# Substitutions in a minibinder against a NirD/YgiW/YdeI family protein

The target is a NirD/YgiW/YdeI family stress tolerance protein from Thioalkalivibrio sp.

Target sequence: MTKTNALILTSLLALSAAAPLHADDATTKTVGEVYEERAALEGQQVMVQGEVVKVNAGIMQRNFIHVQDGSGDVLHETNNLVITSQDVAAVGDSVHVTGTVVVDHDLGFGYFYPVLVEEASVTVAE

Starting binder sequence: RKEEIERLVEDFEERIEDADLEEESRITRNFVDDIMRIREENSDLSEEERRLIRRAIRMALYYAMSPPRKRRRQ

Co-folded model of the target and the binder:
């Protein structure tokens, strides 16, 4: 009769042991997770995998690349992650993006954007 | 200077509306380059001209940061 309590505790312990204590370079996140967790991720490196859906090259000496991975919420536009990079990519590329999360960042002239991944390395996977 | 800035903005607005993704990128880059050139080449801009430049760049950034639209590019 007192046997079921141990199973609940065991599942919680297993979850805590999987914490990403060993991944200091970049934490793998989905597009939606970057938006959701942006306050905790600010200033930290993340890795995101997705498809390039839009590119604006050479805007004030930076490339602006839009990446989507099917996560997030289209209605709140949390499915579309903008990154800045000196690397090139094309619409349709599958990419691995590693860069620094910035929040409420002034892109210039008082244009604030809620979240982006700045100074990213972009590697085409396909 | 004001007239040149206003003309660049009007031309951008007309061209960007129907651009596909590749054209949108090129039009936006060229527009930003032209506006920034005016800012850099003129040390005596009025407050009105500086406000127009600021507004023009923010408009360009709005387009550059907006997610892609599917309607007219299919």
């Amino acid at each position: 009769m007192t046997k079921t309590n141990a199973l609940i505790l065991t599942s919680l312990l297993a979850l805590s042991a999987a914490a990403p204590l060993h991944a200091d370079d970049a934490t793998t996140k989905t597009v939606g997770e970057v938006y959701e967790e942006r306050a905790a991720l600010e200033g930290q490196q993340v890795m995101v995998q997705g498809e390039v859906v839009k590119v604006n090259a050479g805007i004030m000496q930076r490339n602006f690349i839009h990446v989507q991975d099917g996560s997030g919420d289209v209605l709140h536009e949390t499915n579309n992650l903008v990154i800045t990079s000196q690397d090139v990519a094309a619409v349709g590329d599958s990419v691995h993006v590693t860069g620094t999360v910035v929040v409420d960042h002034d892109l210039g002239f008082g244009y604030f954007y809620p979240v982006l991944v700045e100074e990213a390395s972009v590697t085409v996977a396909e | 200077r004001k007239e040149e800035i206003e003309r660049l903005v009007e031309d951008f607005e007309e061209r960007i509306e129907d651009a596909d993704l590749e054209e949108e990128s090129r039009i936006t880059r060229n527009f930003v380059d032209d506006i920034m050139r005016i800012r850099e080449e003129n040390s005596d801009l009025s407050e009105e001209e500086r406000r127009l430049i600021r507004r023009a760049i923010r408009m360009a950034l709005y387009y550059a940061m907006s997610p892609p639209r599917k309607r007219r590019r299919q």

Every structure and every change in binding described here is a prediction, not a measurement.

## R54N and L61V

Judged against the starting design, the variant with R54N and L61V has a looser predicted hold on the target. Both substitutions lie in the binder's third helix. L61 rests against the target's M60, L107 and Y111, whereas the shorter valine meets only target F64. Asparagine at 54 gives up the arginine's contact with target F109, and the binder's M36 and R39 leave that ring too. Despite some new contacts nearby, poorer coverage of this hydrophobic surface is the likely cost.

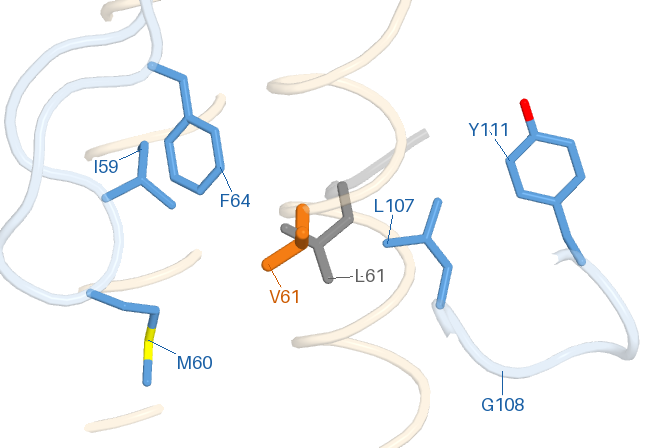
L61V, with the old side chain in gray, the new one in orange, and target residues including M60, F64, L107 and Y111 in blue. These views use one predicted model apiece and draw its polar contacts as dashes; the text follows the consensus of the predictions, so the two can differ.

## E24K, R54W and M65G

If E24K, R54W and M65G are applied to the binder, binding is predicted to fall sharply. The variant cannot be placed reliably on the target, so only the old contacts offer clues. E24, in the second helix, forms a salt bridge with target K54, which a lysine would probably repel. M65, in the third helix, nestles among the target's F64, V82, L107, Y111 and Y113, and glycine has no side chain to fill that space. Either change could hurt, as could a bulky tryptophan beside target F109.

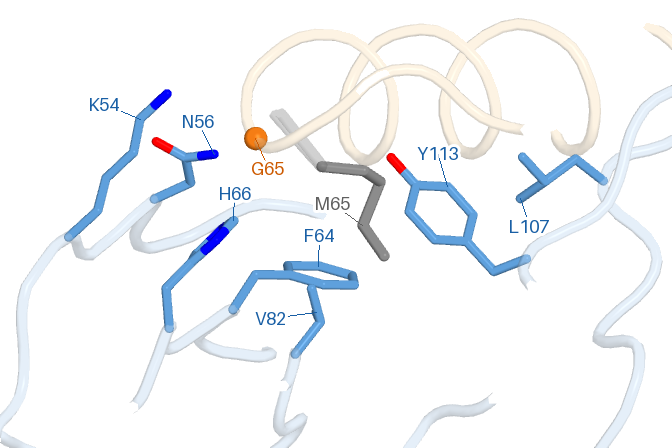
M65G, shown with target residues including F64, V82, L107 and Y113.

## R39H, A64E and M65A

With R39H, A64E and M65A, predicted binding goes down steeply. Alanine at 65 keeps the backbone hydrogen bond and contact with target Y113 but reaches none of methionine's other partners. Histidine at 39, in the second helix, only grazes target F109. Glutamate at 64 gains a hydrogen bond to target N56 and a contact with target F64, which apparently cannot offset the lost hydrophobic packing.

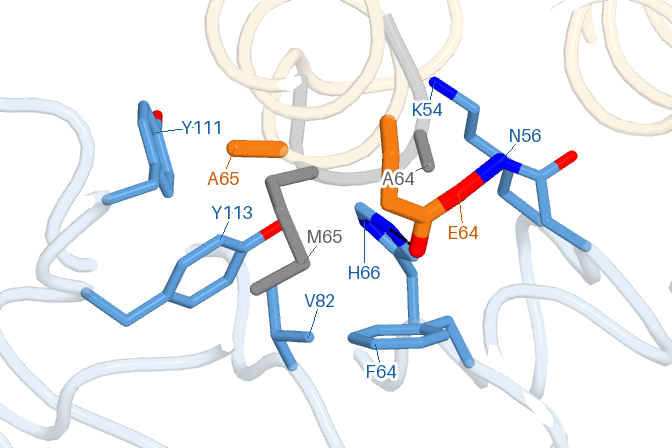
M65A and A64E, near the target's N56, F64, H66 and Y113.

## L21R, S25E and A64Y

Against the running best, still the starting design, the L21R, S25E and A64Y variant has a much looser modelled grip. S25, in the second helix, hydrogen bonds to the backbone of target V55 and A57, but the longer, charged glutamate only skims that strand. Arginine at 21 loses leucine's contact with target K54. Tyrosine at 64 adds contacts with target I59 and F64, yet the binder's T28, R29 and I57 lose partners. The larger side chains may be holding the helices away from the target.

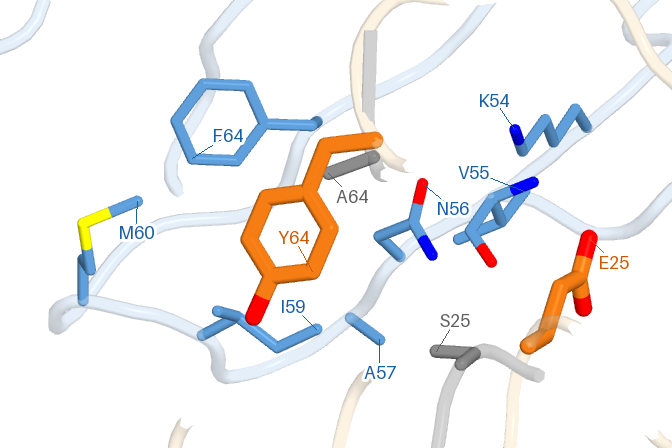
A64Y and S25E, beside the target's V55, N56, A57, I59 and F64.

## T28V, R39Y and A64V

If the binder takes T28V, R39Y and A64V, binding is expected to go up. Alanine at 64 touches target N56, and valine extends that contact to target I59 and F64 while keeping the backbone hydrogen bond to target H66. A modestly larger nonpolar group plausibly suits this spot. Tyrosine at 39 offers an aromatic ring to target F109, while valine at 28 sits more lightly on target I59 than threonine does. The binder's S25 loses its hydrogen bonds to the target backbone. No single substitution can take the credit, and all three carry forward as the running best.

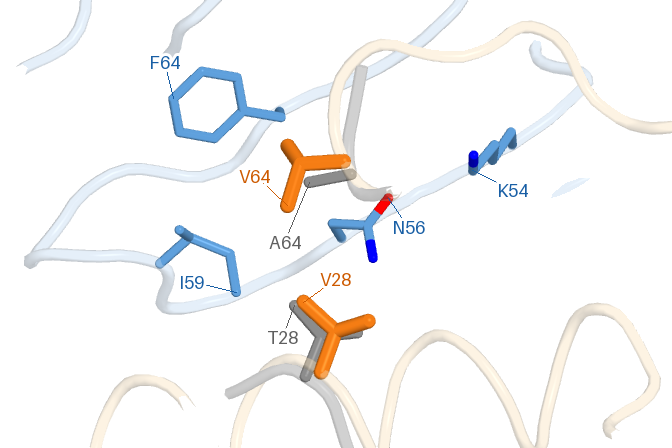
A64V and T28V, with the target's K54, N56, I59 and F64.

## R29K and Y63E

With R29K and Y63E, predicted binding stays put. R29, in the second helix, leans on target I59, while lysine only brushes target A57, G58 and I59. Position 63, in the third helix, hydrogen bonds to target K54 through its own backbone, which may be why a very different side chain is tolerated. Neither substitution is kept.

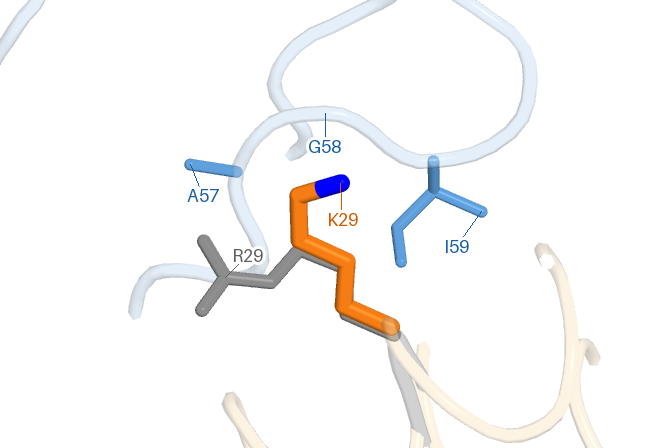
R29K, next to the target's A57, G58 and I59.

## R1P and S25A

Compared with the running best, the R1P and S25A variant has a firmer predicted hold. The binder's first residue makes no lasting contact in either form, and alanine at 25 grazes target V55 and N56 just as serine does. With serine's hydrogen bonds already gone, helix-favoring alanine may be the better fit, but the contacts do not explain the gain. Both substitutions join the running best.

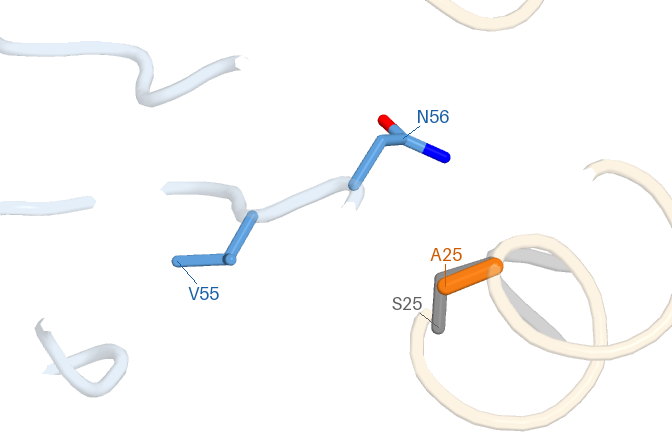
S25A, facing the target's V55 and N56.

## L21N and R29K

If L21N and R29K are applied, computed binding stays flat. Asparagine at 21 drops leucine's contact with target K54, and lysine at 29 again makes only glancing contact around target I59. These second-helix contacts seem to contribute little. The running best is unchanged.

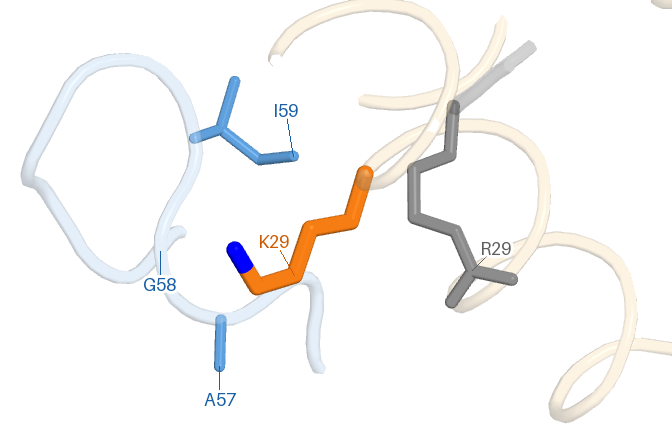
R29K, alongside the target's A57, G58 and I59.

## Y39R and I57M

For Y39R with I57M, predicted binding holds about level. The restored arginine still meets target F109, and methionine at 57, in the third helix, covers target M60 and F109 as isoleucine does. Keeping the same partners probably explains the tie, and it suggests that position 39 need not be aromatic. Neither substitution is adopted.

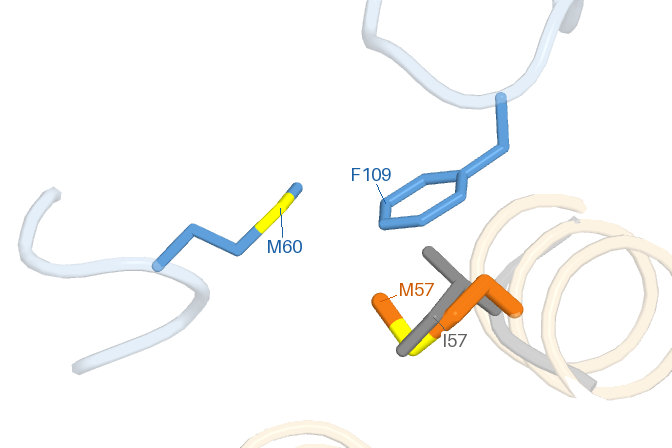
I57M, with the target's M60 and F109.

## R54E, V64N and M65Y

Judged against the running best, the R54E, V64N and M65Y variant's predicted hold is far looser. No dependable bound arrangement emerges, so the new contacts are unknown. Asparagine puts a polar group where valine meets target I59 and F64, and a rigid tyrosine may not fit where flexible methionine does. Glutamate also reverses the charge beside target F109. These effects cannot be separated.

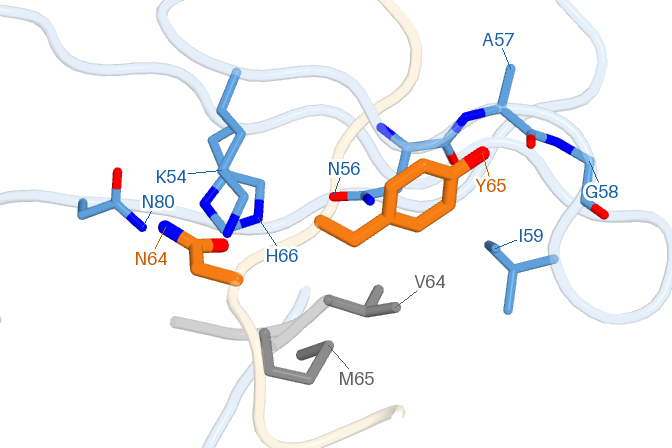
M65Y and V64N, with the variant laid onto the earlier design's pose, near the target's N56, I59, H66 and N80.

## L61I, Y62R and P68T

If L61I, Y62R and P68T are introduced, modelled binding drops a long way. P68, in the loop after the third helix, lies against target V53 and K54, whereas threonine finds no stable partner. Isoleucine at 61 keeps target L107 and Y111 but loses M60. Position 62 only brushes target Y111 either way. The binder's R58 also lets go of target F109 and G110, so the damage may be spread across the interface.

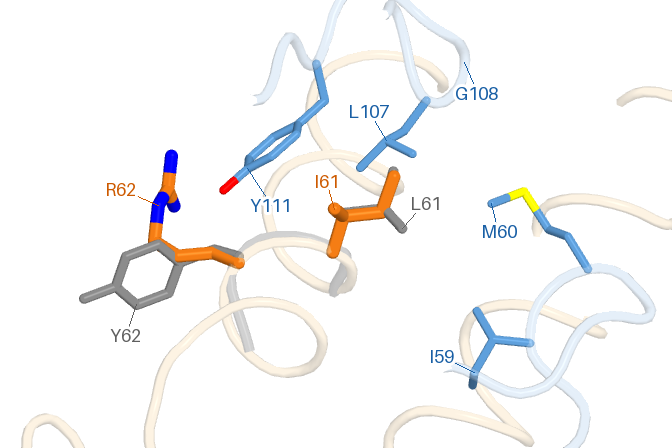
L61I and Y62R, near the target's M60, L107 and Y111.

## R58M, L61K and K70R

With R58M, L61K and K70R, predicted binding goes down. Methionine at 58, in the third helix, still meets target F109 and Y111 and adds L107, but lacks arginine's hydrogen bond to the backbone of target G110. Lysine at 61 retains only target L107, and its charge probably suits this oily surface poorly. The binder's M36, Y39 and I57 all part from target F109. Loop position 70 has no lasting contact before or after.

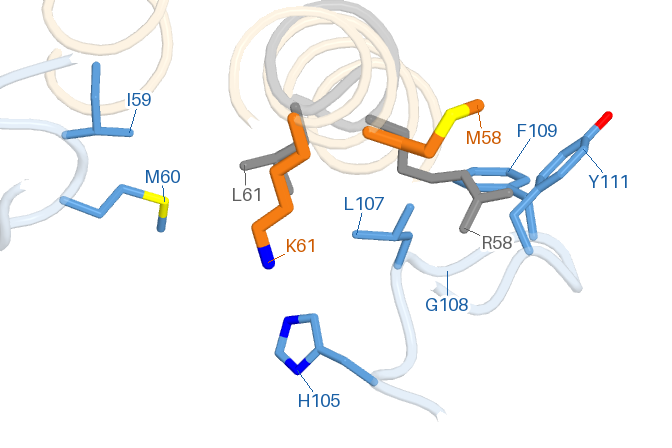
R58M and L61K, among the target's M60, L107, F109 and Y111.

## L61A, V64I and P68G

Relative to the running best, the L61A, V64I and P68G variant has a much weaker computed grip. Alanine at 61 reaches target Y111 but no longer M60 or L107. Glycine at 68 trades proline's contacts for a faint touch on target K54 and may loosen the loop. Isoleucine at 64 keeps valine's partners, so the two shortened side chains are the likelier causes.

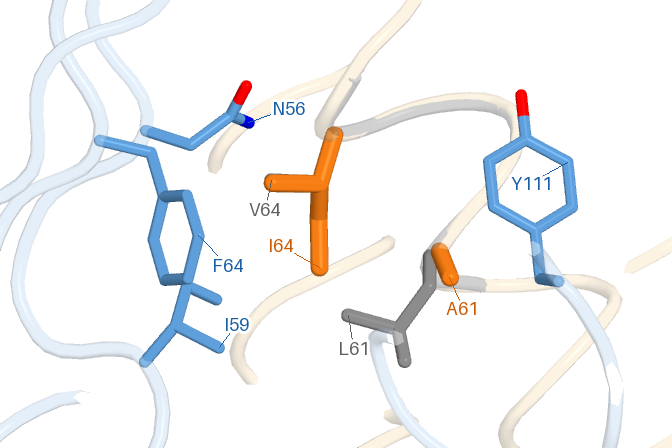
V64I and L61A, with the old binder laid onto the new pose, beside the target's N56, I59, F64 and Y111.

## L21R and L61I

If L21R and L61I are applied, binding is predicted to decline. Arginine at 21 loses the contact with target K54, a loss tolerated earlier with asparagine, but it also brings a like charge near that lysine. Isoleucine at 61 keeps leucine's partners this time, although the binder's M65 loses target Y111. Charge repulsion or isoleucine's different branching could be responsible.

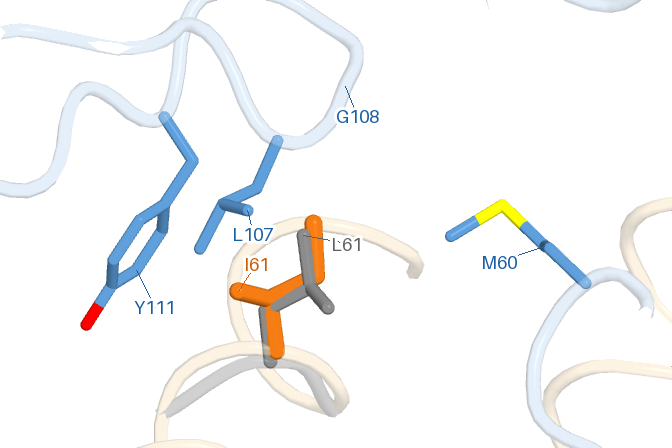
L61I, with the old binder laid onto the new pose, near the target's M60, L107, G108 and Y111.

## A25L and I57T

For A25L with I57T, expected binding goes down. Leucine at 25 makes fuller contact than alanine, settling against target K54 and N56. The smaller, more polar threonine at 57 keeps target F109 but loses M60, and the binder's R58 loses its hydrogen bond to target G110. The cost may come from reduced hydrophobic cover at 57, crowding at 25, or both.

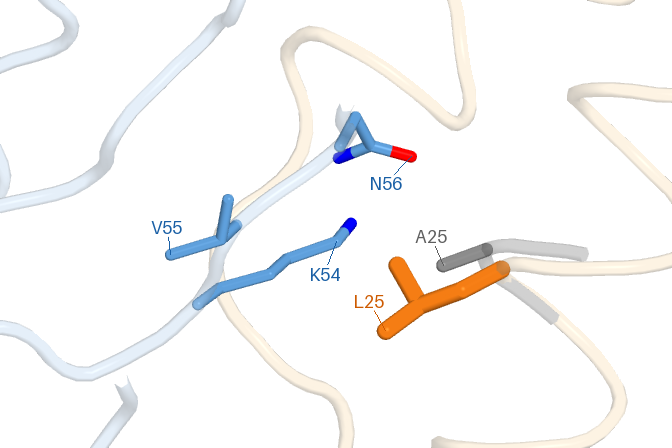
A25L, facing the target's K54, V55 and N56.

## Y39F and R54A

Judged against the running best, the Y39F and R54A variant's predicted hold is neither firmer nor looser. Both positions still touch target F109, so neither the tyrosine hydroxyl nor the long arginine seems necessary. The binder's R58 exchanges its hydrogen bond to target G110 for simple contact, suggesting that this bond is also dispensable. The running best stands.

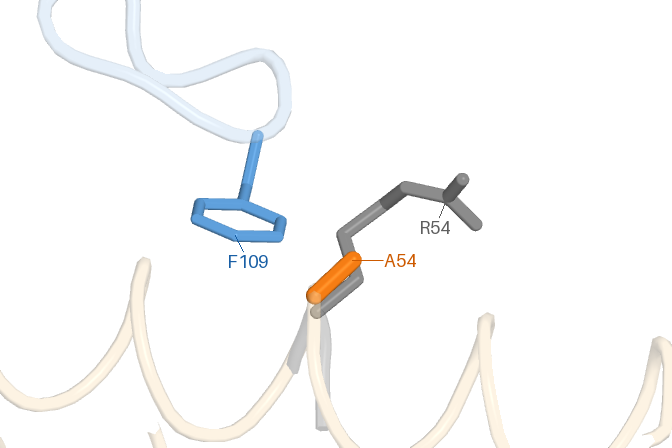
R54A, beside the target's F109.

## R29F and R73L

If the binder takes R29F and R73L, modelled binding stays about flat. Phenylalanine at 29 keeps the contact with target I59 and adds G58, with no evident benefit. Position 73, in the binder's tail, does not engage the target steadily as either residue. Neither substitution carries forward.

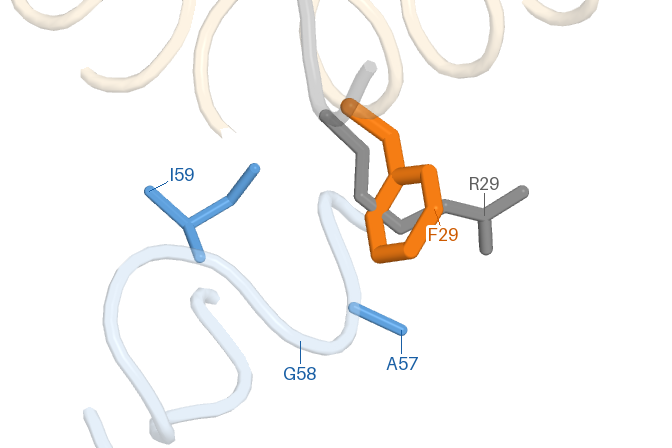
R29F, with the target's A57, G58 and I59.

## E24S, R58E and L61A

With E24S, R58E and L61A, predicted binding falls sharply. Serine at 24 gives up the salt bridge to target K54, glutamate at 58 loses target Y111 and G110, and alanine at 61 scarcely reaches the target. The binder shifts, with its Y39 and R54 now meeting target L9 and I8, respectively. Removing polar and hydrophobic anchors together probably leaves too little to hold the original placement.

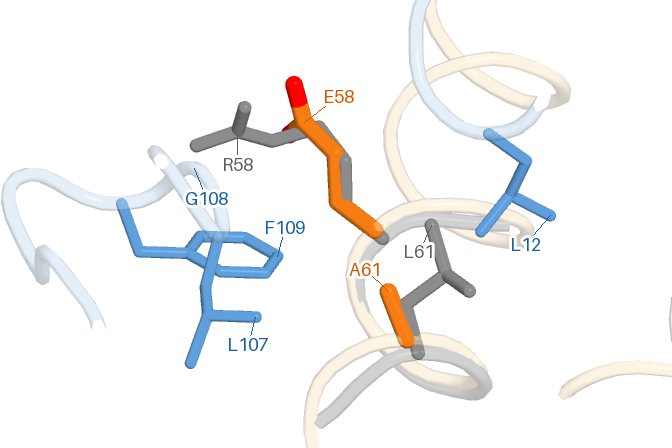
R58E and L61A, with the old binder laid onto the new pose, near the target's L12, L107, G108 and F109.

## The design with R1P, S25A, T28V, R39Y and A64V

The overall best carries these five substitutions. It is predicted to bind far better than the starting design, and its interface is modelled with confidence.

Final binder sequence: PKEEIERLVEDFEERIEDADLEEEARIVRNFVDDIMRIYEENSDLSEEERRLIRRAIRMALYYVMSPPRKRRRQ

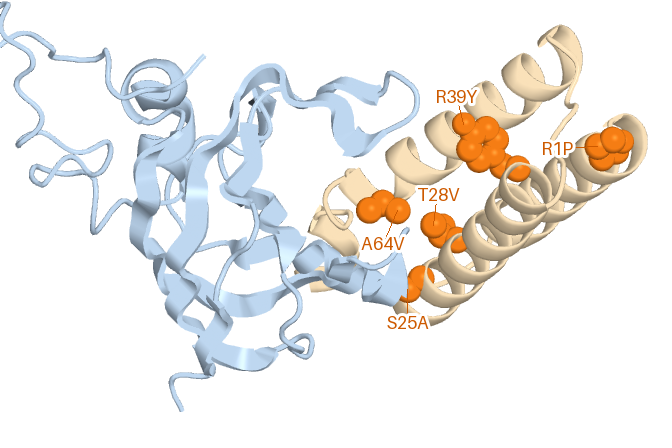
The whole final complex, with the target in pale blue, the binder in pale orange, and side chains that differ from the start as orange spheres.

## What this target wants from a binder

The predictions favor a hydrophobic face on the binder's third helix. Leucine at 61 covers target M60, L107 and Y111, valine at 64 meets target N56, I59 and F64, and methionine at 65 fits among target F64, V82, L107, Y111 and Y113. Every variant that replaces L61 or M65 is predicted to bind worse, though each also carries other substitutions.

Around that core, the predictions favor a sizeable nonpolar residue at binder position 57, a small one such as alanine at 25, glutamate at 24 to pair with target K54, and proline at 68 against target V53 and K54. The binder's M36, Y39, R54 and R58 help surround target F109, with room for phenylalanine or arginine at 39 and alanine at 54. Binder positions 29, 63 and 73 also appear tolerant.

The changes to avoid, on these predictions, are shrinking or reshaping the side chains at 61 and 65, bringing charge into the hydrophobic face, enlarging position 25, and giving up the salt bridge or the proline at 68. New contacts elsewhere do not rescue the variants that disturb this core.